# Mutations at the interface between a minibinder and pseudouridine synthase A

## The site and the starting design

The target was ribosomal large subunit pseudouridine synthase A from Gammaproteobacteria, an enzyme that converts uridine to pseudouridine in RNA. The structures and the verdicts on binding reported here were all computed by models; none was measured, and whether any design really binds is unknown.

Target sequence: MSNIEILYQHADFWVVVKPAGESFHSEDGVGFAQRLQNTFPEQTFYPVHRLDKMTSGIMLFATHKQAAAQFGAMFAEHQFEKRYLAVSASKPKKKQGTIAGAMQPSRRGQWKLTSQGDNFAVTQLFSVAFERKRYFFLRPLTGKTHQIRVALKSLGAPILGDTRYSGGEADRGYLHAYSLAFTWQAQAYAFQAWPEQGEAFSAAAKAICQTHFFEPSLSWPKFTIPKKNTSPL

Starting binder sequence, 86 residues: SLLAFLNRLLEILEKYVPKRNQPVAKRALAVMRAIGDPNDPDFKRVKRVLRRVIIAGIMGDRRRERRAARRLRRVVARAERRARRR

The two are predicted to dock like this:
């Protein structure tokens, strides 16, 4: 990982891109958050959310404690519009719609969806077949650990390269935090970044996504998160 | 925005759609812009067929691309006539 891609520098926050395969925090003290801090030593960064090790894409860092607290509350209250891209080698049971359920721990550090429980997770998706793979455009309405990976596994379409959830071997795990939008101090902000790693995230795949997913009339179904899952994170 | 989306489709079709069919694809974008309302039935129909042409072009499927382009000519011509009457 040579250079960190910086999308935006604000007095209160920076928007950056995490590469695939880098841990956000590491036991040896050199994860993505620490590498960002080491790269810009005169700037202080406060983590306010995280991505899985395999996951690439857009991340927000606060530059001071007051902004960190406000962004933390905004994440807890679901005040960010998030979109992800994913690829599977398998055909999903459901090609579009809402996947909802309670998250429960499973074997070997995995999670699973169940019909009963308090740890509620909601993921909405569209998908398209291309070059013998399935491309997903995903809108998580919650931010639970492994939420999207579990949702796609539950559809029989585990993420390509996601070895923990039966996605098989590949050049990366194919999950990418594609866009982030929010309002900060009455100003609207929106960022997007196409993934720079992975053979299946090709120029042609980008054109398919731009033609099929990134259109203004794309309509996400309405969904209200049950009150029992009002706890943050 | 609508205009940003249409401009993006123009870039894509210029790269992936064969030169023979680019004029009708560009006419499709022009009539969609003239209609302006993404919920208009003619807008939706033109967009759906144009998308088939572009996707077939990206896939390199010349038979499917030619078939969709023939349908696009008919759909665009009808939408152009209706737009003039507005």
């Amino acid at each position: 990982m040579s250079n960190i891609e910086i999308l935006y520098q604000h007095a209160d926050f920076w928007v950056v891109v995490k590469p695939a395969g880098e841990s956000f925090h590491s036991e040896d003290g050199v994860g993505f958050a620490q590498r960002l801090q080491n790269t810009f030593p005169e700037q202080t960064f406060y983590p306010v959310h995280r991505l899985d090790k395999m996951t690439s894409g857009i991340m927000l860092f606060a530059t001071h404690k007051q902004a960190a607290a406000q962004f933390g509350a905004m994440f807890a209250e679901h005040q960010f519009e998030k979109r992800y891209l994913a690829v599977s080698a398998s055909k999903p049971k459901k090609k579009q719609g809402t996947i909802a359920g309670a998250m429960q721990p499973s074997r070997r550090g995995q999670w699973k969806l169940t019909s009963q429980g308090d740890n509620f997770a909601v993921t909405q998706l569209f998908s398209v077949a291309f070059e013998r793979k399935r491309y997903f455009f995903l809108r998580p309405l919650t931010g639970k650990t492994h939420q999207i990976r579990v949702a796609l596994k539950s559809l029989g379409a585990p993420i390509l390269g996601d070895t923990r959830y039966s996605g098989g071997e590949a050049d990366r795990g194919y999950l990418h935090a594609y866009s982030l939008a929010f309002t900060w101090q009455a100003q609207a902000y929106a960022f997007q970044a196409w993934p720079e790693q992975g053979e299946a995230f090709s120029a042609a795949a980008k054109a398919i996504c731009q033609t099929h997913f990134f259109e203004p009339s794309l309509s996400w179904p309405k969904f209200t998160i049950p009150k029992k899952n009002t706890s943050p994170l | 925005s609508l205009l940003a989306f249409l401009n993006r489709l123009l870039e894509i079709l210029e790269k992936y759609v064969p030169k023979r069919n680019q004029p009708v694809a560009k006419r499709a974008l022009a009539v969609m812009r003239a209609i302006g309302d993404p919920n208009d039935p003619d807008f939706k129909r033109v967009k759906r067929v144009l998308r088939r042409v572009i996707i077939a072009g990206i896939m390199g499927d010349r038979r499917r691309e030619r078939r969709a382009a023939r349908r696009l000519r008919r759909v665009v011509a009808r939408a152009e006539r209706r737009a003039r009457r507005r």

The site poses a mixed chemical problem. Its helical face offers small, greasy residues (target A203, A204, A207 and I208), with the aromatic ring of F130 on a neighboring strand and that of F214 in a loop. Polar and charged groups surround them: Q192, K206, Q210, T211, H212, E215 and S217. A binder must cover the greasy surface without stranding charge there, yet still satisfy the polar rim.

The starting design addressed this site mainly with helices 1 and 3. In its modelled complex, binder F5, R8, L9, I12 and Y16 lined helix 1, while K47, R51, I55, I58 and M59 lined helix 3. K47 and R51 both formed salt bridges with target E215. This design was the first reference.

## Step 1: R8Q

R8Q, on helix 1, was disfavored by the calculation, and the reference was kept. R8 lay against target Q210, and Q8 did the same. Elsewhere, binder R51 gained contact with H212 while Y16 lost A207. The local contact hardly changed, so the contacts do not clearly explain the result.

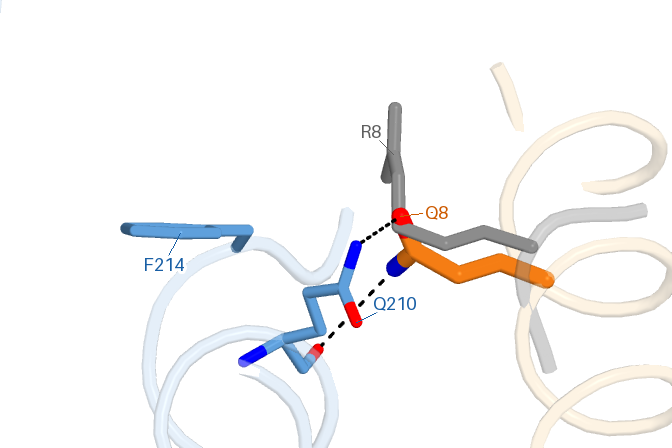
Close-up of R8Q near target Q210 and F214, with the old side chain in gray, the new one in orange and the target's residues in blue. Each close-up shows one of several predicted models, with close polar atoms joined by dashes; the description keeps to bonds found in a majority of the models.

## Step 2: L9E

The calculation strongly disfavored L9E, also on helix 1, and the reference stood. L9 had rested against target T211; with E9 the model no longer settled on a placement for the binder. A likely reason is that a carboxylate is costly to bury where a greasy side chain had been.

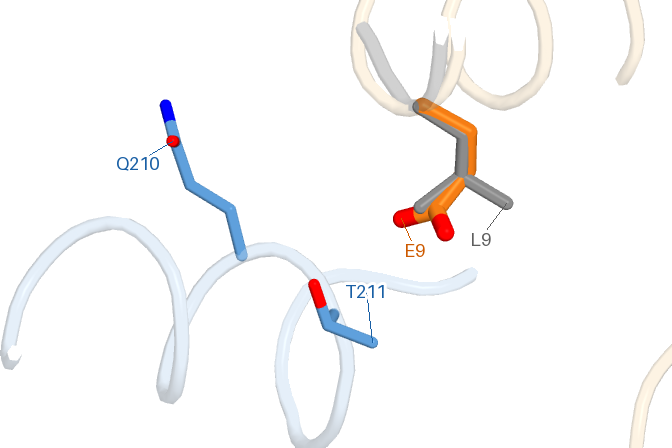
Close-up of L9E with target Q210 and T211, the variant laid onto the earlier design's pose.

## Step 3: I58E

I58E, on helix 3, was strongly disfavored, leaving the reference unchanged. I58 had touched target F130, A204, A207 and I208, the greasiest part of the site. No reliable pose was predicted for E58, plausibly because these residues offer a negative charge no polar partner.

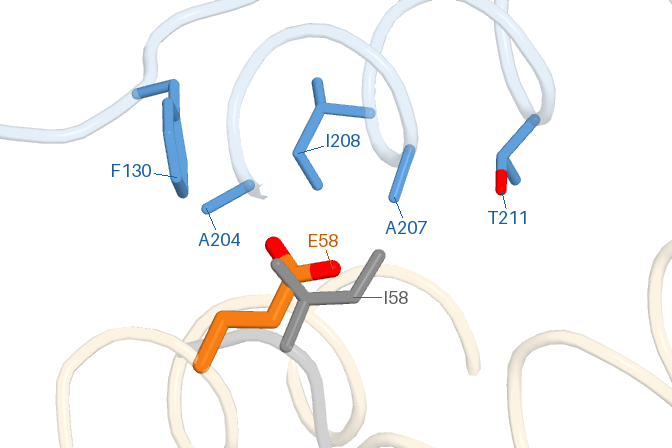
Close-up of I58E with target F130, A204, A207, I208 and T211.

## Step 4: L9M/R51E

Together, L9M and R51E were strongly disfavored by the calculation and were not carried forward. L9 had contacted target T211; R51, on helix 3, had contacted T211 and paired with E215. Neither new side chain was placed with confidence. R51E would put a negative charge near the negative E215, which may have contributed, but the pair leaves the share of each mutation unresolved.

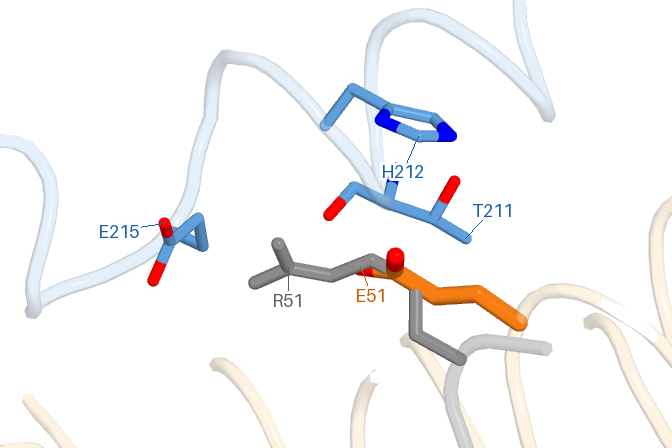
Close-up of R51E with target T211, H212 and E215.

## Step 5: K15L/Y16F

The pair K15L/Y16F, on helix 1, was strongly disfavored, and the reference remained in place. K15 had only grazed target A203, while Y16 had packed against A207. The model lost its confident placement of the binder. Both changes removed polar groups, but the earlier contacts show no polar bond that was lost, so the cause stays open.

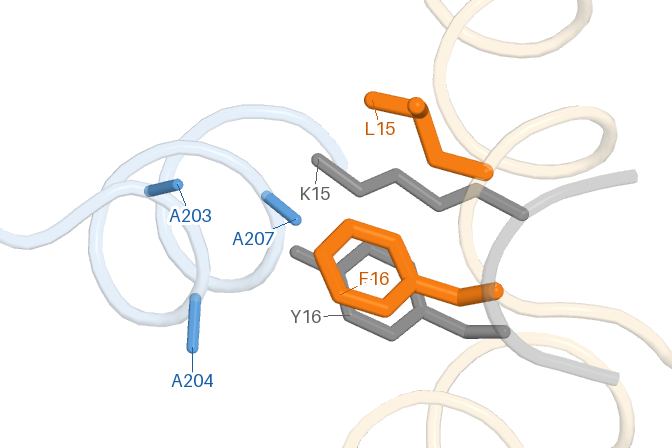
Close-up of Y16F and K15L with target A203, A204 and A207.

## Step 6: F5K/N39M

F5K, on helix 1, and N39M, in a loop, were favored together by the calculation, and both entered the reference. F5 had packed on target F214, E215 and P216. K5 kept F214 and P216 and added a hydrogen bond to Q192, while M39 gained contact with S217, where N39 had made no lasting one. Binder L2 and L6 also came to rest on F214, and L2 on P216 as well. In exchange, I12 lost Q210, and K47 and R51 lost their salt bridges with E215. Lysine's long chain, greasy along its length and charged at its tip, may suit this mixed edge, though the two mutations were not separated.

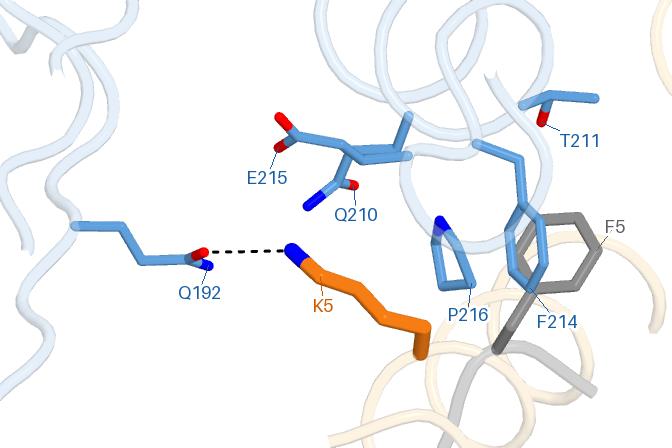
Close-up of F5K with target Q192, Q210, T211, F214, E215 and P216.

## Step 7: R8W/F43A

R8W with F43A, on helices 1 and 3, was strongly disfavored against the new reference, which was retained. R8 had been hydrogen-bonded to target Q210 while sitting near the like-charged K206; F43 had packed on F214. With both changed, no dependable pose emerged. F43A removes an aromatic ring that had covered F214, a plausible loss, but the contribution of R8W cannot be told apart from it.

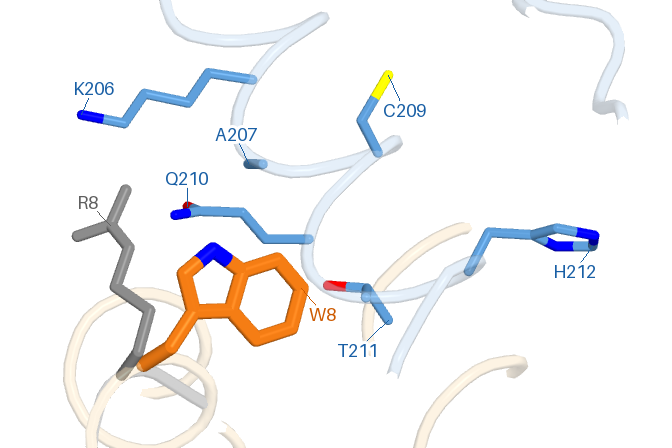
Close-up of R8W with target K206, A207, C209, Q210, T211 and H212, the variant laid onto the earlier design's pose.

## Step 8: R8Q, tested again

On the reference carrying K5 and M39, R8Q was favored by the calculation, and Q8 was carried forward. R8's hydrogen bond to target Q210 gave way to slight contact with Q192 and Q210, and binder I58 lost A204. Relief from the positive charge of K206 may outweigh those losses. That closeness was not seen in the starting design, which may be why the same mutation fared differently there.

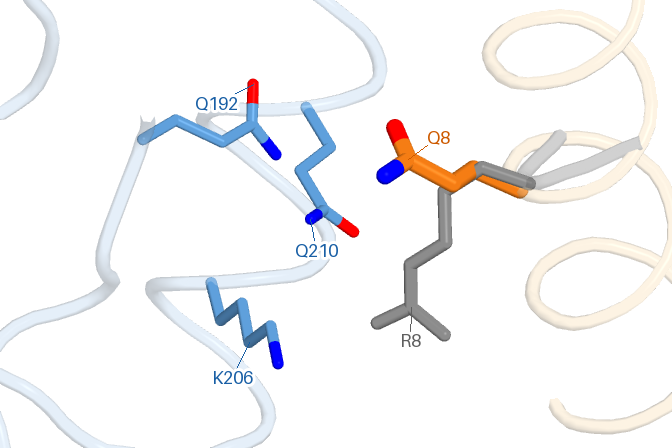
Close-up of R8Q with target Q192, K206 and Q210.

## Step 9: R51N/I55L

R51N/I55L, on helix 3, was strongly disfavored, so the reference did not change. R51 had packed on target T211 and H212, and I55 on I208, T211 and H212. Neither replacement was confidently placed. Leucine is as greasy as isoleucine but branches differently, so a shape mismatch is possible; the loss of R51 is an equally open explanation.

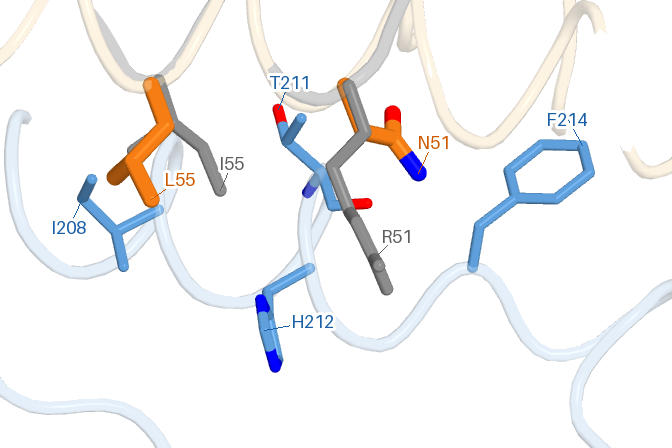
Close-up of R51N and I55L with target I208, T211, H212 and F214, the variant laid onto the earlier design's pose.

## Step 10: I55N

Tested alone, I55N was strongly disfavored by the calculation, and I55 was kept. The isoleucine's contacts with target I208, T211 and H212 were replaced by no trustworthy pose. Asparagine's polar amide is probably a poor match for greasy I208.

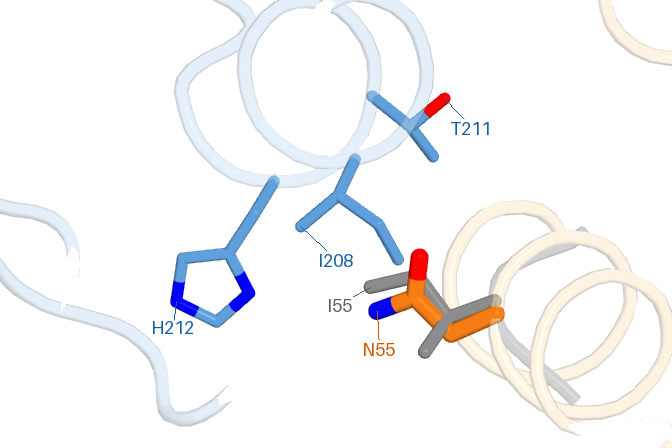
Close-up of I55N with target I208, T211 and H212, the variant laid onto the earlier design's pose.

## Step 11: P38G/I58R

The combination P38G/I58R met strong disfavor, and neither mutation was retained. P38, in the loop before helix 3, had packed on target P216 and S217; I58 had covered F130, A207 and I208. The variant's pose was not resolved with confidence. A positive charge among greasy residues is a likely problem, although P38G may have added to it.

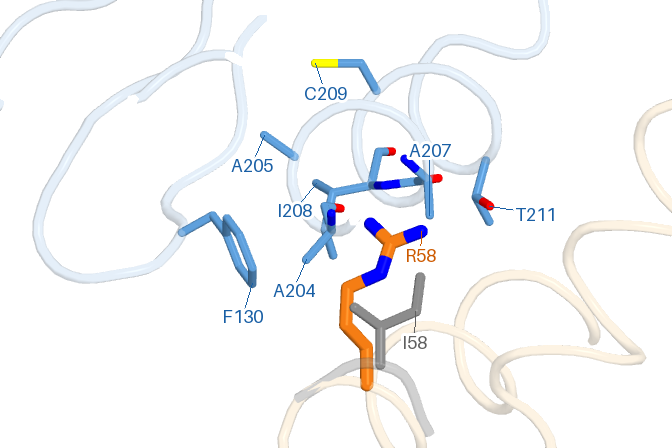
Close-up of I58R with target F130, A204, A205, A207, I208, C209 and T211, the variant laid onto the earlier design's pose.

## Step 12: M59R

M59R, next to I58 on helix 3, was favored by the calculation, and R59 joined the reference. M59 had packed on target F130. R59 kept that contact, and its side chain added a hydrogen bond to the backbone of A129. Arginine probably suits this position because it is long and can bond to exposed backbone.

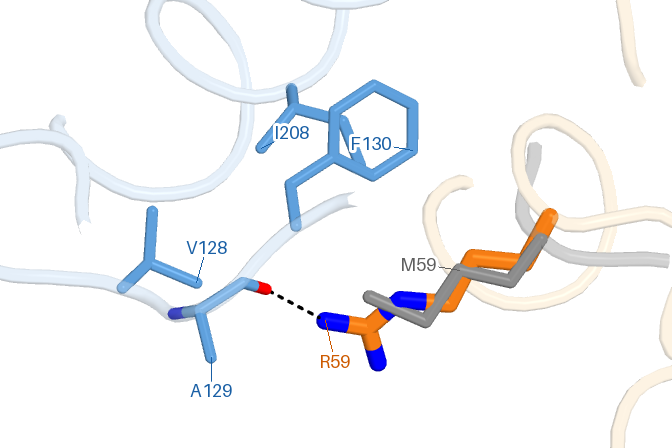
Close-up of M59R with target V128, A129, F130 and I208.

## Step 13: K5Y/L9W

K5Y/L9W, on helix 1, was strongly disfavored, and the reference kept K5 and L9. K5 had bonded to target Q192 and packed on F214 and P216; Y5 instead bonded to E215 and packed on E215 and P216. L9 had lain on T211 and F214, whereas W9 only brushed E215. Binder L2 and L6 lost F214 too, though K47 regained its salt bridge with E215. The larger tryptophan may not fit in leucine's place, but the paired test cannot confirm it.

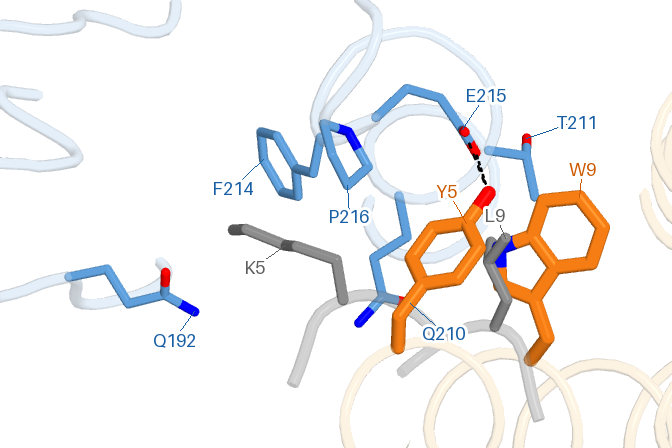
Close-up of K5Y and L9W with target Q192, Q210, T211, F214, E215 and P216.

## Step 14: I58M

I58M, a single greasy-for-greasy swap, was strongly disfavored by the calculation, so I58 stayed. I58 had touched target F130, A204, A207 and I208; M58 kept only A204 and I208. Binder R59 also lost both its hydrogen bond to A129 and its contact with F130, and I54 lost T211. Methionine's flexible, unbranched chain probably fills this spot less well.

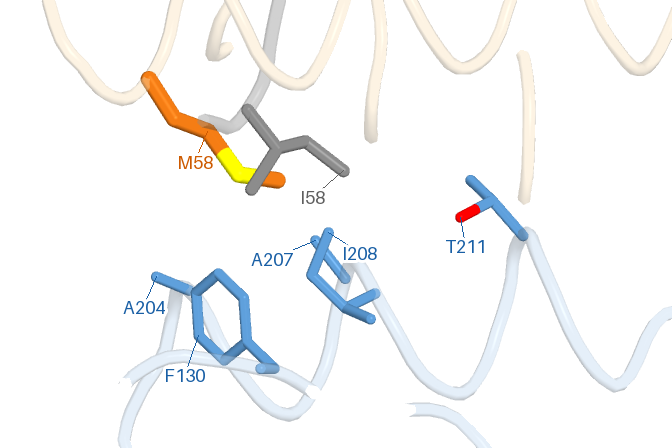
Close-up of I58M with target F130, A204, A207, I208 and T211.

## Step 15: K47H/R51A

K47H and R51A, both on helix 3, were favored as a pair and were carried forward. K47 had packed on target F214; H47 did so too, and its side chain added a hydrogen bond to the backbone of T211. R51 had packed on T211 and H212, while A51 made only slight contact with T211. Histidine, both aromatic and polar, may suit this spot, but the benefit cannot be assigned to either mutation alone.

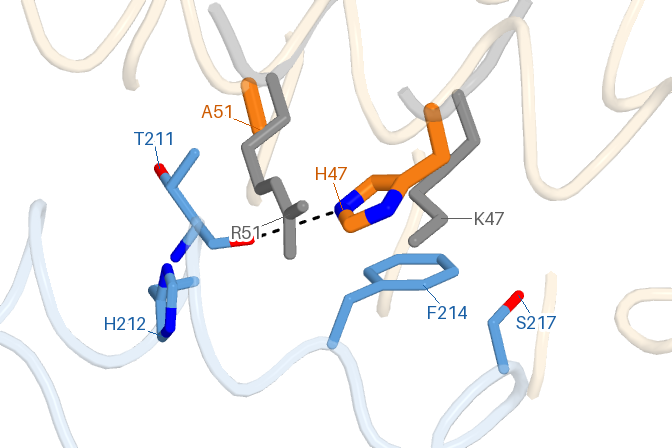
Close-up of K47H and R51A with target T211, H212, F214 and S217.

## The final design

The last reference was the overall best: the starting design with F5K, R8Q, N39M, K47H, R51A and M59R. The calculation strongly favored it over the start, and its predicted interface was confident.

Final binder sequence: SLLAKLNQLLEILEKYVPKRNQPVAKRALAVMRAIGDPMDPDFKRVHRVLARVIIAGIRGDRRRERRAARRLRRVVARAERRARRR

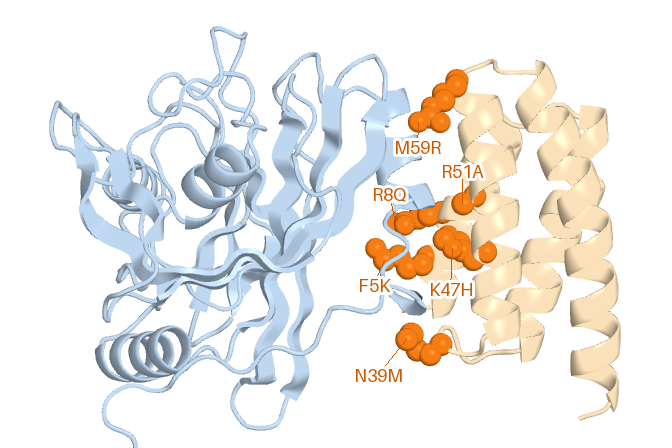
The whole final complex, with the target in pale blue, the binder in pale orange and the side chains that differ from the start as orange spheres.

## What this target wants from a binder

The predictions favor a greasy core on two helices. I58 is its most clearly supported position: glutamate and methionine each failed alone in the calculation, and arginine failed alongside P38G. Isoleucine there covers target F130, A204, A207 and I208. I55, over I208 and T211, should also stay greasy, since asparagine alone was strongly disfavored; whether leucine could serve remains unclear. At position 9, leucine is preferred over glutamate, while methionine and tryptophan were tested only in failing pairs.

Around F214, the final model gathers L2, K5, L6, L9, M32, F43 and H47, so greasy or aromatic cover is expected to help. At the rim, long or polar side chains that also reach a hydrogen-bonding partner look useful: R59 at the backbone of A129, and, less certainly because they arrived in pairs, K5 at Q192 and H47 at the backbone of T211.

The main thing to avoid is charge in the greasy core. Salt bridges with E215 appear dispensable, since the final design lacks them. Position 8 adds a caution: glutamine was disfavored in one background and favored in another, so a rim mutation is best judged again when its surroundings change.